# Reading a Binding Site, One Variant at a Time

The target is a DUF2185 domain-containing protein from Comamonadaceae, and the binder is a nanobody. The site poses a mixed chemical problem. Target strands offer small and greasy residues (Ala12, Ile14, Val53, Val54), while acids crowd the edges (Asp34, Asp35, Glu48, Glu74) and one base, Arg58, stands apart. A binder must satisfy grease and charge side by side.

All structures and binding effects described here are outputs of a prediction model, not laboratory measurements.

Target sequence: MTWNFLQPRNLAVITTNRVVAGENEVLHVSHDEDDGGWQFLDGAAFAEADALVVGLGRMIDSDPTLAELADLPEGFVAKRRSKSDAWVRERRV

Starting binder sequence: QVQLVESGGGLVQAGGSLRLSCAASGSILSISSVGWYRQAPGKQRELVAAILYRGRMLYADSVKGRFTLSRDNAKNTVYLQMNSLKPEDTAVYYCNVDYEESYWGQGTQVTVSS

Structure prediction before any mutation:
């Protein structure tokens, strides 16, 4: 398998318990300019209690469609309506 | 394969302090994030604090300013210093490392009495 991210597989990223449980899809991804960190979220309302810190490789292995975002620059977000829809990228203001 | 062991829990009066430890097998902590989570009876497990990439520290609002993370790579151990403890902090505390698979410790009980 080809790893296309600049970050290593063990990079700590933020997601939610519902995403990891397979209940919700990843629909919102951000690559933060503050620290170069990544968030993989379902776009729903999100409480601190729902946050999980997981390895980047686990996210990509569980949903290979996220690999398309390997070149998402710091300061950008990507959003989609569903797992079968294309990502729309935009700079976070 | 990673094994995590939490320690340092116990009974303490409100306003007191405890230091939790999460010791890991191997060198996984030097390249991975560590999260501390807690679960009170009848409640869902919640994130308390985490060490992120490039050493950034994340804290839940309920513990910010009172809890401090630190890492000792020589001992392959992460610490959670808990100050100004409140009865609401009573829970089982778990450490977690996740990169390809999720690894959890057994948990350590923290009880804060008034």

Residues are numbered sequentially along each chain, not by an antibody scheme. In the starting design, the first parent, binder Leu52 packs on target Val53, Arg56 pairs with Asp35, and Asp98 pairs with Arg58. Each variant below is compared with the current parent.

## 1. Ile31Met and Tyr53Lys

What happens when two residues at the binder's edge change together? In CDR1, Ile31 packs on target Asn10 and hydrogen-bonds to it through its backbone. In CDR2, Tyr53 packs on target Leu11.

Result: The variant is predicted to diminish binding, and the parent stays. The model finds no dependable placement for either new side chain. Lys53 may suit greasy Leu11 poorly because it is charged, but the edits are not separated.

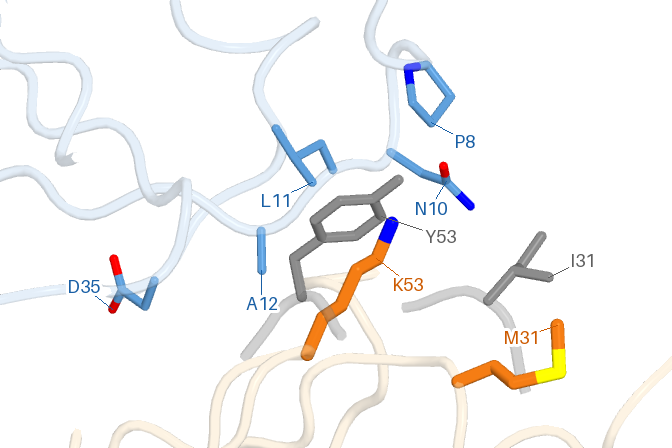
Ile31Met and Tyr53Lys near target Pro8, Asn10, Leu11, Ala12 and Asp35, with the old side chains gray, the new ones orange and the target's residues blue. Dashes in these pictures mark polar contacts in a single prediction; the text goes by what most predictions agree on, which may be fewer bonds.

## 2. Tyr53Gly and Ser102Leu

Can position 53 do without a side chain while CDR3 gains a greasy one? Tyr53 packs on target Leu11, and Ser102 only grazes target Arg58.

Result: This pair is predicted to boost binding and becomes the new parent. Gly53 lightly touches Leu11, Ala12 and Asp35, while Leu102 packs on Arg58. Elsewhere, binder Ser33 gains Val54, Leu47 gains Ala51 and Leu52 gains Ile14. Leu102 probably helps by offering more surface than Ser, though Gly53 may matter as much.

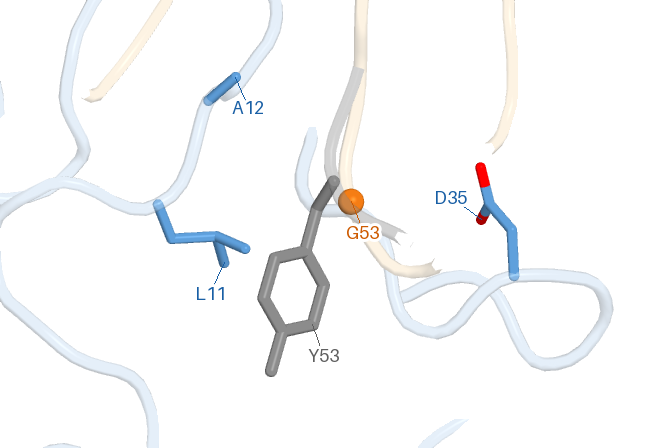
Tyr53Gly beside target Leu11, Ala12 and Asp35.

## 3. Gly53Asn, Asp98Tyr and Leu102Ile

Can an aromatic ring stand in for an acid? Asp98 in CDR3 forms a salt bridge with target Arg58, hydrogen-bonds to the backbone of Gly55 and packs on Val54. Gly53 has only light contacts, and Leu102 packs on Arg58.

Result: Predicted binding is about level, so the parent is kept. Tyr98 packs on Asn10, Val54, Gly55 and Arg58. Asn53 reaches Leu11, Ala12 and Asp35, and Ile102 shifts to Val54. The broad ring of Tyr98 may offset the lost charge pair, while binder Ser33, Ala50 and Leu52 each lose a contact.

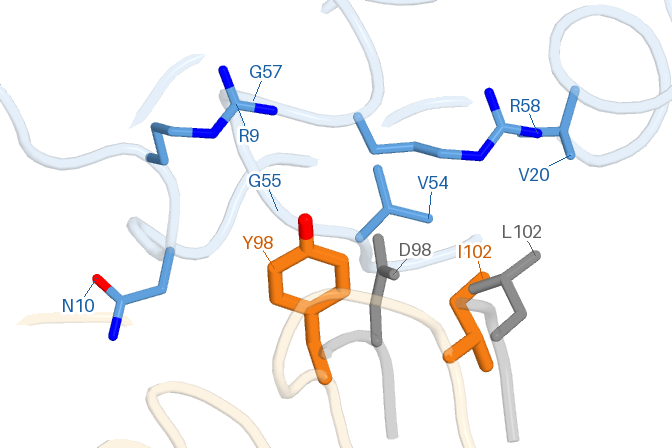
Asp98Tyr and Leu102Ile near target residues including Asn10, Val54, Gly55 and Arg58.

## 4. Ser32Arg and Asn96Ile

Would a long, charged side chain improve on a small polar one? Ser32 in CDR1 packs on target Asn10, and its side chain hydrogen-bonds to that residue's backbone. Asn96 in CDR3 lightly touches target Leu52 and Val53.

Result: The variant is predicted to diminish binding by a large margin, and the parent stays. Arg32 still packs on Asn10 but lacks the hydrogen bond, and Ile96 has no lasting target contact. Binder Ser33, Leu47 and Trp104 also lose greasy contacts. Arg32 may simply be too bulky here, though Ile96 could share the blame.

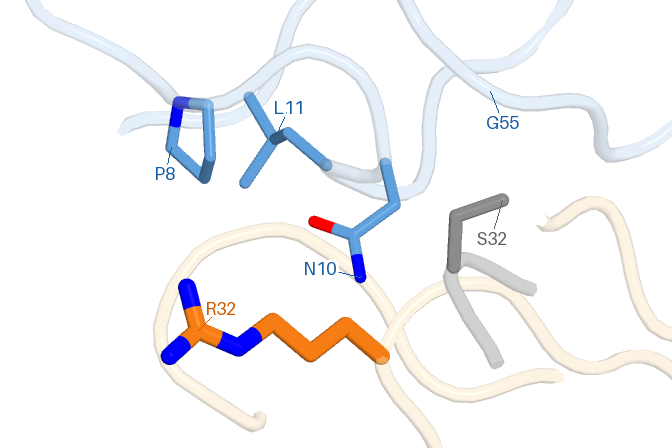
Ser32Arg near target Pro8, Asn10, Leu11 and Gly55.

## 5. Leu52Gly and Glu101Asp

How much does one greasy CDR2 side chain contribute? Binder Leu52 packs on target Ile14 and Val53. Glu101 in CDR3 sits at the fringe of Arg58.

Result: Binding is predicted to diminish, and the parent is retained. Gly52 merely grazes Ala12, while Asp101 stays at the fringe of Arg58, as Glu101 did. The likely reason is that Gly has no side chain to cover the greasy strands.

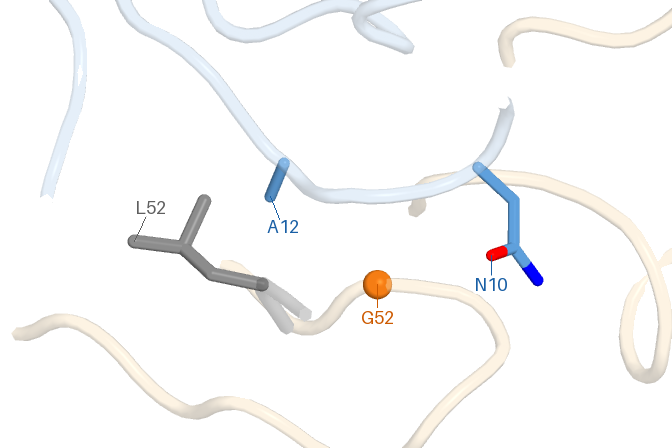
Leu52Gly near target Asn10 and Ala12, with the old binder laid onto the new pose.

## 6. Ser33Asn, Leu58Tyr and Asn96Ser

Can more polar side chains find partners here? Ser33 packs on target Ala12 and Val54, Leu58 in CDR2 grazes Ile14, and Asn96 grazes target Leu52 and Val53.

Result: The three edits together are predicted to boost binding, and all carry forward into a new parent. The side chain of Asn33 hydrogen-bonds to the backbone of Asn10, and Tyr58 packs on Phe46 and hydrogen-bonds to Glu48. Ser96 makes no steady contact. Tyr58 may suit its neighbors by joining an aromatic ring to a polar group, but no single edit can claim the gain.

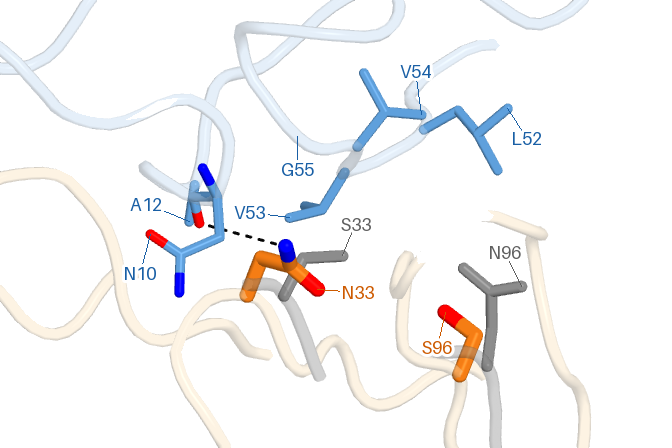
Ser33Asn and Asn96Ser near target residues including Asn10, Ala12, Val53 and Val54.

## 7. Gly53Tyr and Leu102Ser

What if the ring returns at 53 and the grease leaves 102? Gly53 lies lightly against target Leu11, Ala12, Asp35, Gly36 and Gly37, and binder Leu102 packs on target Leu52.

Result: A large drop in binding is predicted, and the parent stays. Neither new side chain gets a trustworthy position. Tyr53 may crowd a spot that holds no side chain in this parent, though losing Leu102 could matter too.

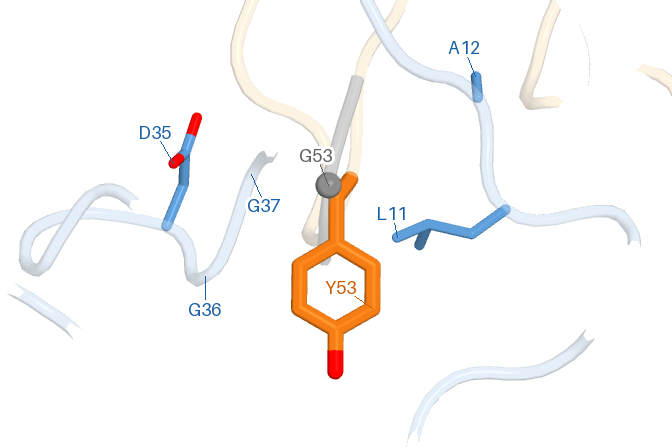
Gly53Tyr near target Leu11, Ala12, Asp35, Gly36 and Gly37.

## 8. Arg54Val and Asp98Asn

Can the interface spare charge at both ends? Arg54 in CDR2 packs on target Asp35, shares a backbone-to-backbone hydrogen bond with it and forms a salt bridge with Glu74. Asp98 pairs with Arg58.

Result: The variant is predicted to diminish binding greatly, leaving the parent unchanged. The model is unsure where both replacements sit. Val and Asn are uncharged, so neither salt bridge can form.

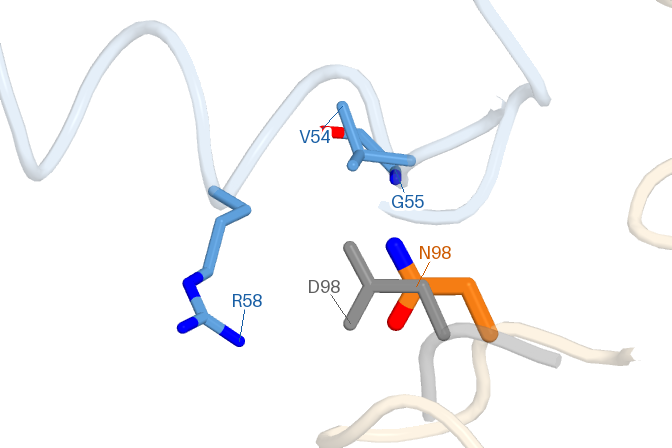
Asp98Asn near target Val54, Gly55 and Arg58.

## 9. Ala50Lys and Arg54Asn

Does it help to move positive charge from 54 to 50? Ala50 in CDR2 grazes target Val53, while Arg54 engages Asp35 and Glu74.

Result: Binding is predicted to fall sharply, and the parent holds. No reliable pose emerges for Lys50 or Asn54. Asn54 cannot replace Arg's charge opposite Glu74, although Lys50 may also be disruptive.

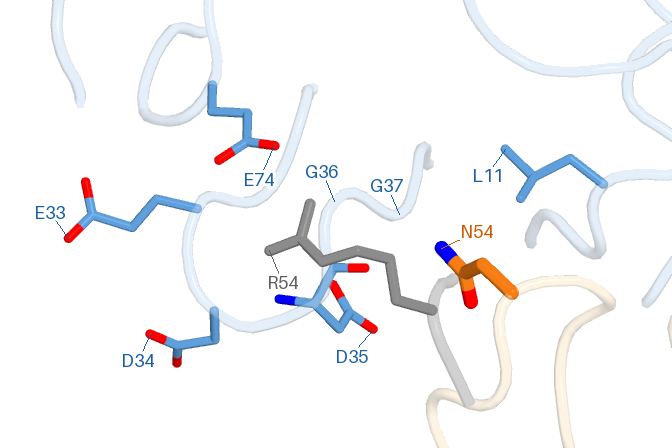
Arg54Asn near target residues including Asp34, Asp35 and Glu74, with the variant laid onto the earlier design's pose.

## 10. Asn33Pro and Tyr58Asn

Is a compact nonpolar residue useful in CDR1? Asn33 packs on target Ala12, and its side chain hydrogen-bonds to the backbone of Asn10. Tyr58 contacts Phe46 and Glu48.

Result: The pair is predicted to boost binding, and both edits join the new parent. Pro33 packs on Asn10, Ala12, Val54 and Gly55, while Asn58 makes no lasting contact. The backbone of Ile31 regains a hydrogen bond to Asn10, but Ser32 loses its own. Nonpolar Pro33 plausibly suits Ala12 and Val54, though the pair was not split.

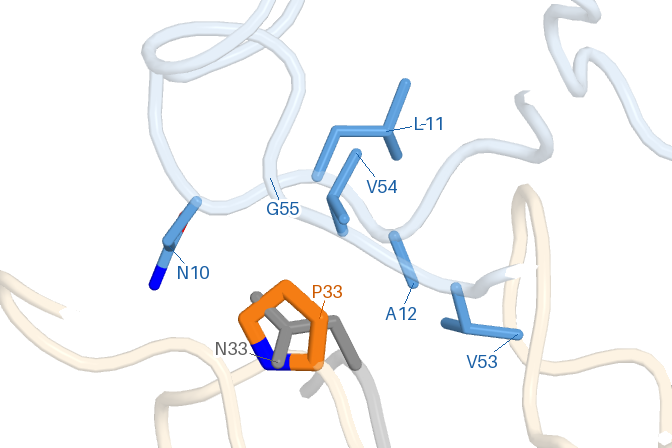
Asn33Pro near target Asn10, Leu11, Ala12, Val53, Val54 and Gly55.

## 11. Pro33His, Gly53Trp and Glu101Gln

Can larger aromatic groups widen the contact? Pro33 packs on four target residues, Gly53 touches its surroundings lightly, and Glu101 grazes Arg58.

Result: Binding is predicted to diminish by a wide margin, so the parent remains. Trp53 packs on Gln7, Leu11 and Gly36, and His33 keeps Asn10 and Ala12 but loses Val54 and Gly55. Gln101 still grazes Arg58. The backbone bonds of Ile31 and Leu47 to the target also vanish. His33 may be too polar to replace Pro33, but the contacts do not fully explain so large a fall.

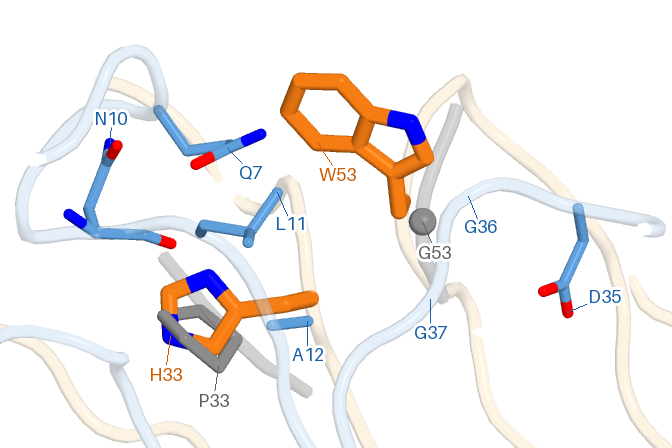
Pro33His and Gly53Trp near target residues including Gln7, Asn10, Leu11, Ala12 and Gly36.

## 12. Gly53Tyr and Arg54His

Can a ring at 53 make up for a weaker base at 54? Gly53 makes only light contacts, and Arg54 holds Asp35 and Glu74.

Result: The variant is predicted to diminish binding, and the parent stays. Tyr53 does pack on Leu11 and Gly36, but His54 has no steady target contact. His is shorter than Arg and often uncharged, which may explain the lost salt bridge.

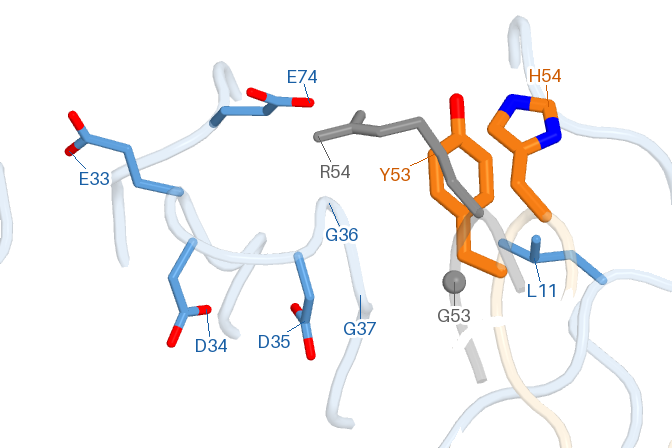
Gly53Tyr and Arg54His near target residues including Leu11, Asp35, Gly36 and Glu74.

## 13. Gly53Ser and Leu102His

How does the smallest polar step at 53 fare alongside a polar ring at 102? Gly53 has light contacts, and Leu102 now grazes target Val53, Val54 and Arg58.

Result: A large loss of binding is predicted, and the parent is kept. Ser53 touches the same residues as Gly53, and His102 packs on target Leu52. Backbone bonds from Leu47 to Glu48 and from Arg54 to Asp35 disappear. Those losses fit the direction, but the contacts don't reveal which edit causes them.

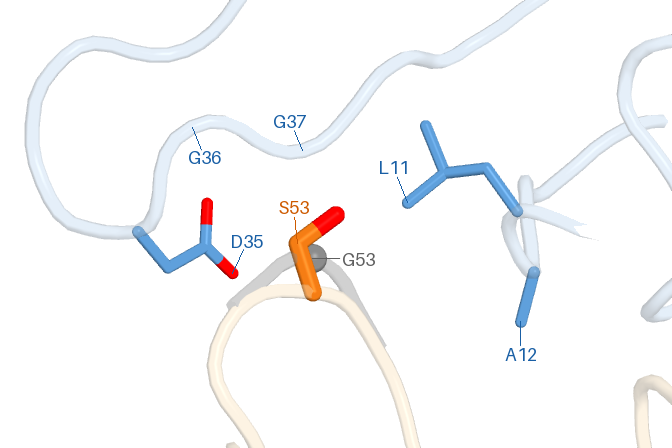
Gly53Ser near target Leu11, Ala12, Asp35, Gly36 and Gly37.

## 14. Gly53Ile, Asp98Thr and Leu102Gly

What if grease moves from 102 to 53 while the acid at 98 goes? Asp98 still pairs with Arg58, and the other two positions have light contacts.

Result: Predicted binding drops steeply, and the parent is unchanged. All three new residues are left without a believable position. Thr98 is uncharged and cannot keep the salt bridge, though the other edits may add to the harm.

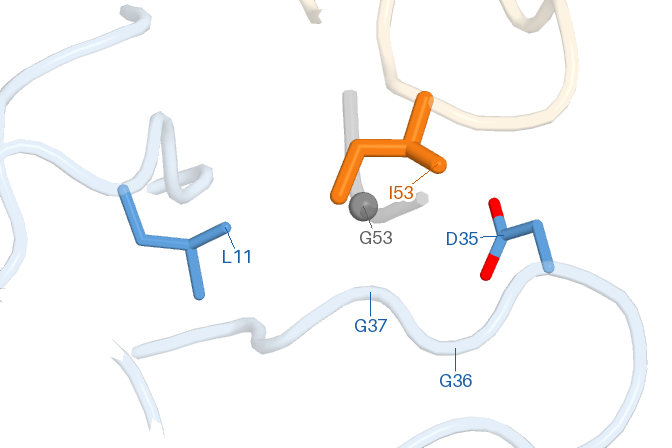
Gly53Ile near target Leu11, Asp35, Gly36 and Gly37.

## 15. Arg56His and Asp98Leu

Could grease replace the acid facing Arg58? Asp98 has its salt bridge there, and Arg56 in CDR2 packs on Asp35.

Result: This variant is predicted to diminish binding severely, so the parent stays. The model cannot place His56 or Leu98 with confidence. Leu98 offers Arg58 neither a charge nor a polar group, but the part played by His56 is unknown.

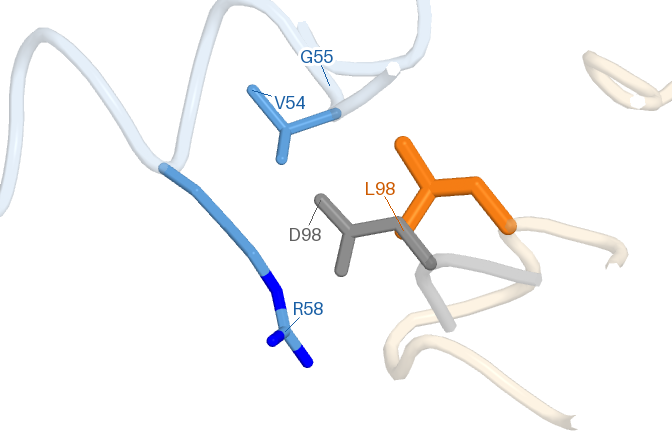
Asp98Leu near target Val54, Gly55 and Arg58.

## 16. Leu52Arg and Arg54Thr

Can the positive charge simply move two positions along? Binder Leu52 packs on target Ala12, Ile14 and Val53, and Arg54 serves Asp35 and Glu74.

Result: No: binding is predicted to diminish strongly, and the parent remains. Arg52 does form salt bridges with Asp32 and Asp35 and packs on Ile14, but Thr54 only grazes Asp35. New charge pairs apparently do not repay the lost greasy packing and the lost bridge to Glu74.

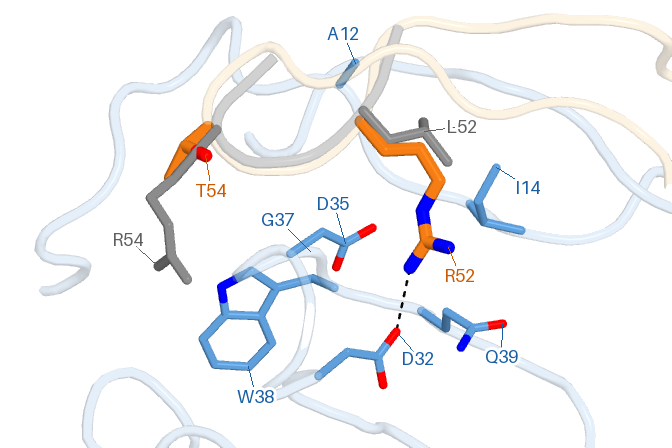
Leu52Arg and Arg54Thr near target residues including Ala12, Ile14, Asp32 and Asp35.

## 17. Ala50Leu, Arg54Leu and Asp98Ser

Does extra grease in CDR2 compensate for missing charge? Ala50 packs on target Val53, while Arg54 and Asp98 hold their salt bridges.

Result: Binding is predicted to fall by a large amount, and the parent is retained. None of the three replacements has a secure pose. Both salt bridges lose their charged binder partner, which is probably costly whatever Leu50 does.

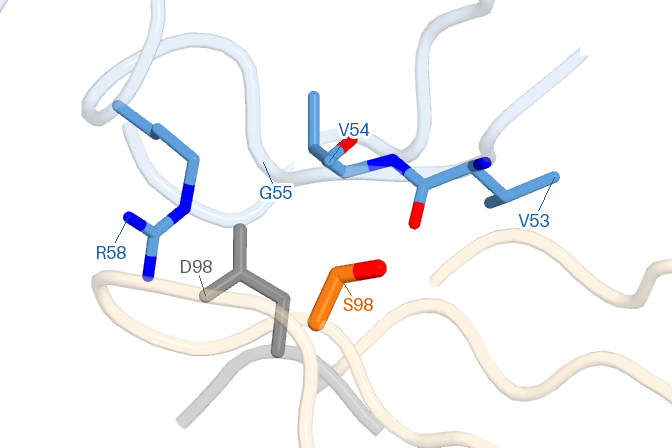
Asp98Ser near target Val53, Val54, Gly55 and Arg58, with the variant laid onto the earlier design's pose.

## 18. Arg56Tyr and Asp98Leu

Does Leu98 fare differently with an aromatic partner at 56? Arg56 packs on Asp35, and Asp98 pairs with Arg58.

Result: The predicted loss is again large, and the parent holds. Tyr56 and Leu98 both lack a reliable placement. As before, Leu98 cannot pair with Arg58's charge, while the effect of Tyr56 stays hidden.

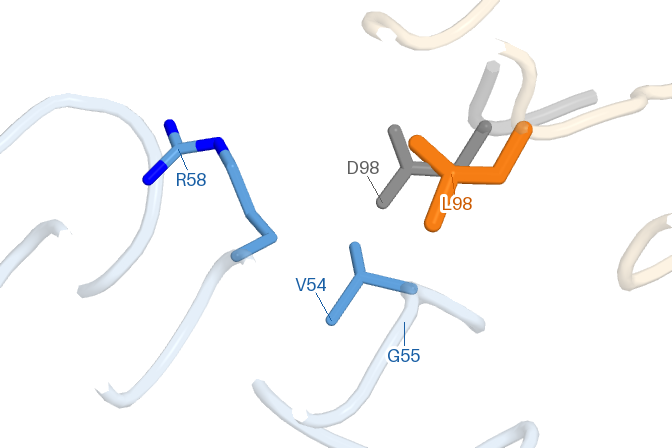
Asp98Leu near target Val54, Gly55 and Arg58, from the variant that also carries Arg56Tyr.

## 19. Ala50Gln and Gly53Glu

Can CDR2 accept a longer polar residue and an added acid? Ala50 packs on Val53, and Gly53 lies lightly by Leu11, Ala12, Asp35, Gly36 and Gly37.

Result: The pair is predicted to diminish binding heavily, and the parent is unchanged. Its new side chains cannot be positioned confidently. Glu53 would bring negative charge near Asp35, a likely source of repulsion, though Gln50 may contribute.

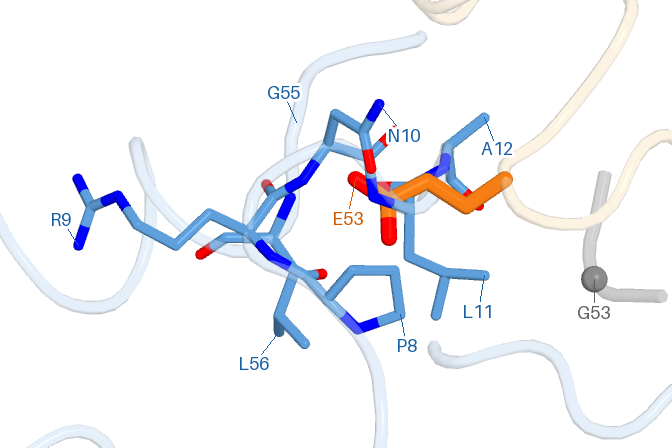
Gly53Glu near target residues including Asn10, Leu11 and Ala12, with the variant laid onto the earlier design's pose.

## What this target wants from a binder

The overall best design is the parent formed by Asn33Pro and Tyr58Asn. Compared with the start, it carries Ser33Pro, Tyr53Gly, Leu58Asn, Asn96Ser and Ser102Leu, and its binding is predicted to be far stronger.

Final binder sequence: QVQLVESGGGLVQAGGSLRLSCAASGSILSISPVGWYRQAPGKQRELVAAILGRGRMNYADSVKGRFTLSRDNAKNTVYLQMNSLKPEDTAVYYCSVDYEELYWGQGTQVTVSS

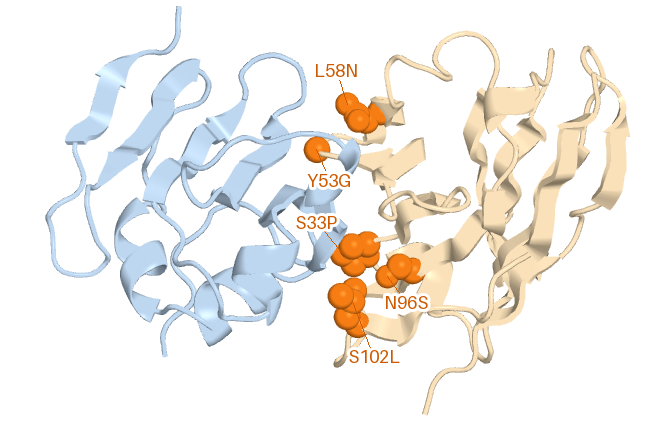
The whole final complex, with the target pale blue, the binder pale orange and the side chains that differ from the start as orange spheres.

The predictions favor charge at two binder positions. Arg54 answers Asp35 and Glu74, and all five replacements (Val, Asn, His, Thr, Leu) accompany losses. Asp98 answers Arg58. Asn, Thr, Leu and Ser there all come with large losses, while Tyr98 roughly held level in an earlier parent, so a broad ring may be a partial substitute. Every one of these variants carried other edits, so the evidence is consistent rather than clean.

Between the charges, the strands favor grease. Leu52 covers Ala12, Ile14 and Val53, and both Gly and Arg there accompany losses. Pro33 suits Ala12 and Val54, although Asn33 also appeared in an improved design. Leu102 seems useful, since Ser, His and Gly all coincide with large drops, while Ile was neutral in company.

Small size appears to matter at two places. Ala50 sits against Val53, and Lys, Leu and Gln there all come with large losses. At 53, Gly is the safest choice: Asn was tolerated once, but other side chains, even Ser, arrive with losses. Ser32 is also best left small, on the evidence of one variant.

Some positions stay unsettled. Both Tyr and Asn at 58 came with gains, and Arg56 was only changed alongside Asp98. What to avoid is clearer: bulk at 50, a large or acidic side chain at 53, and any edit that takes the charge from 54 or leaves Arg58 without a good partner.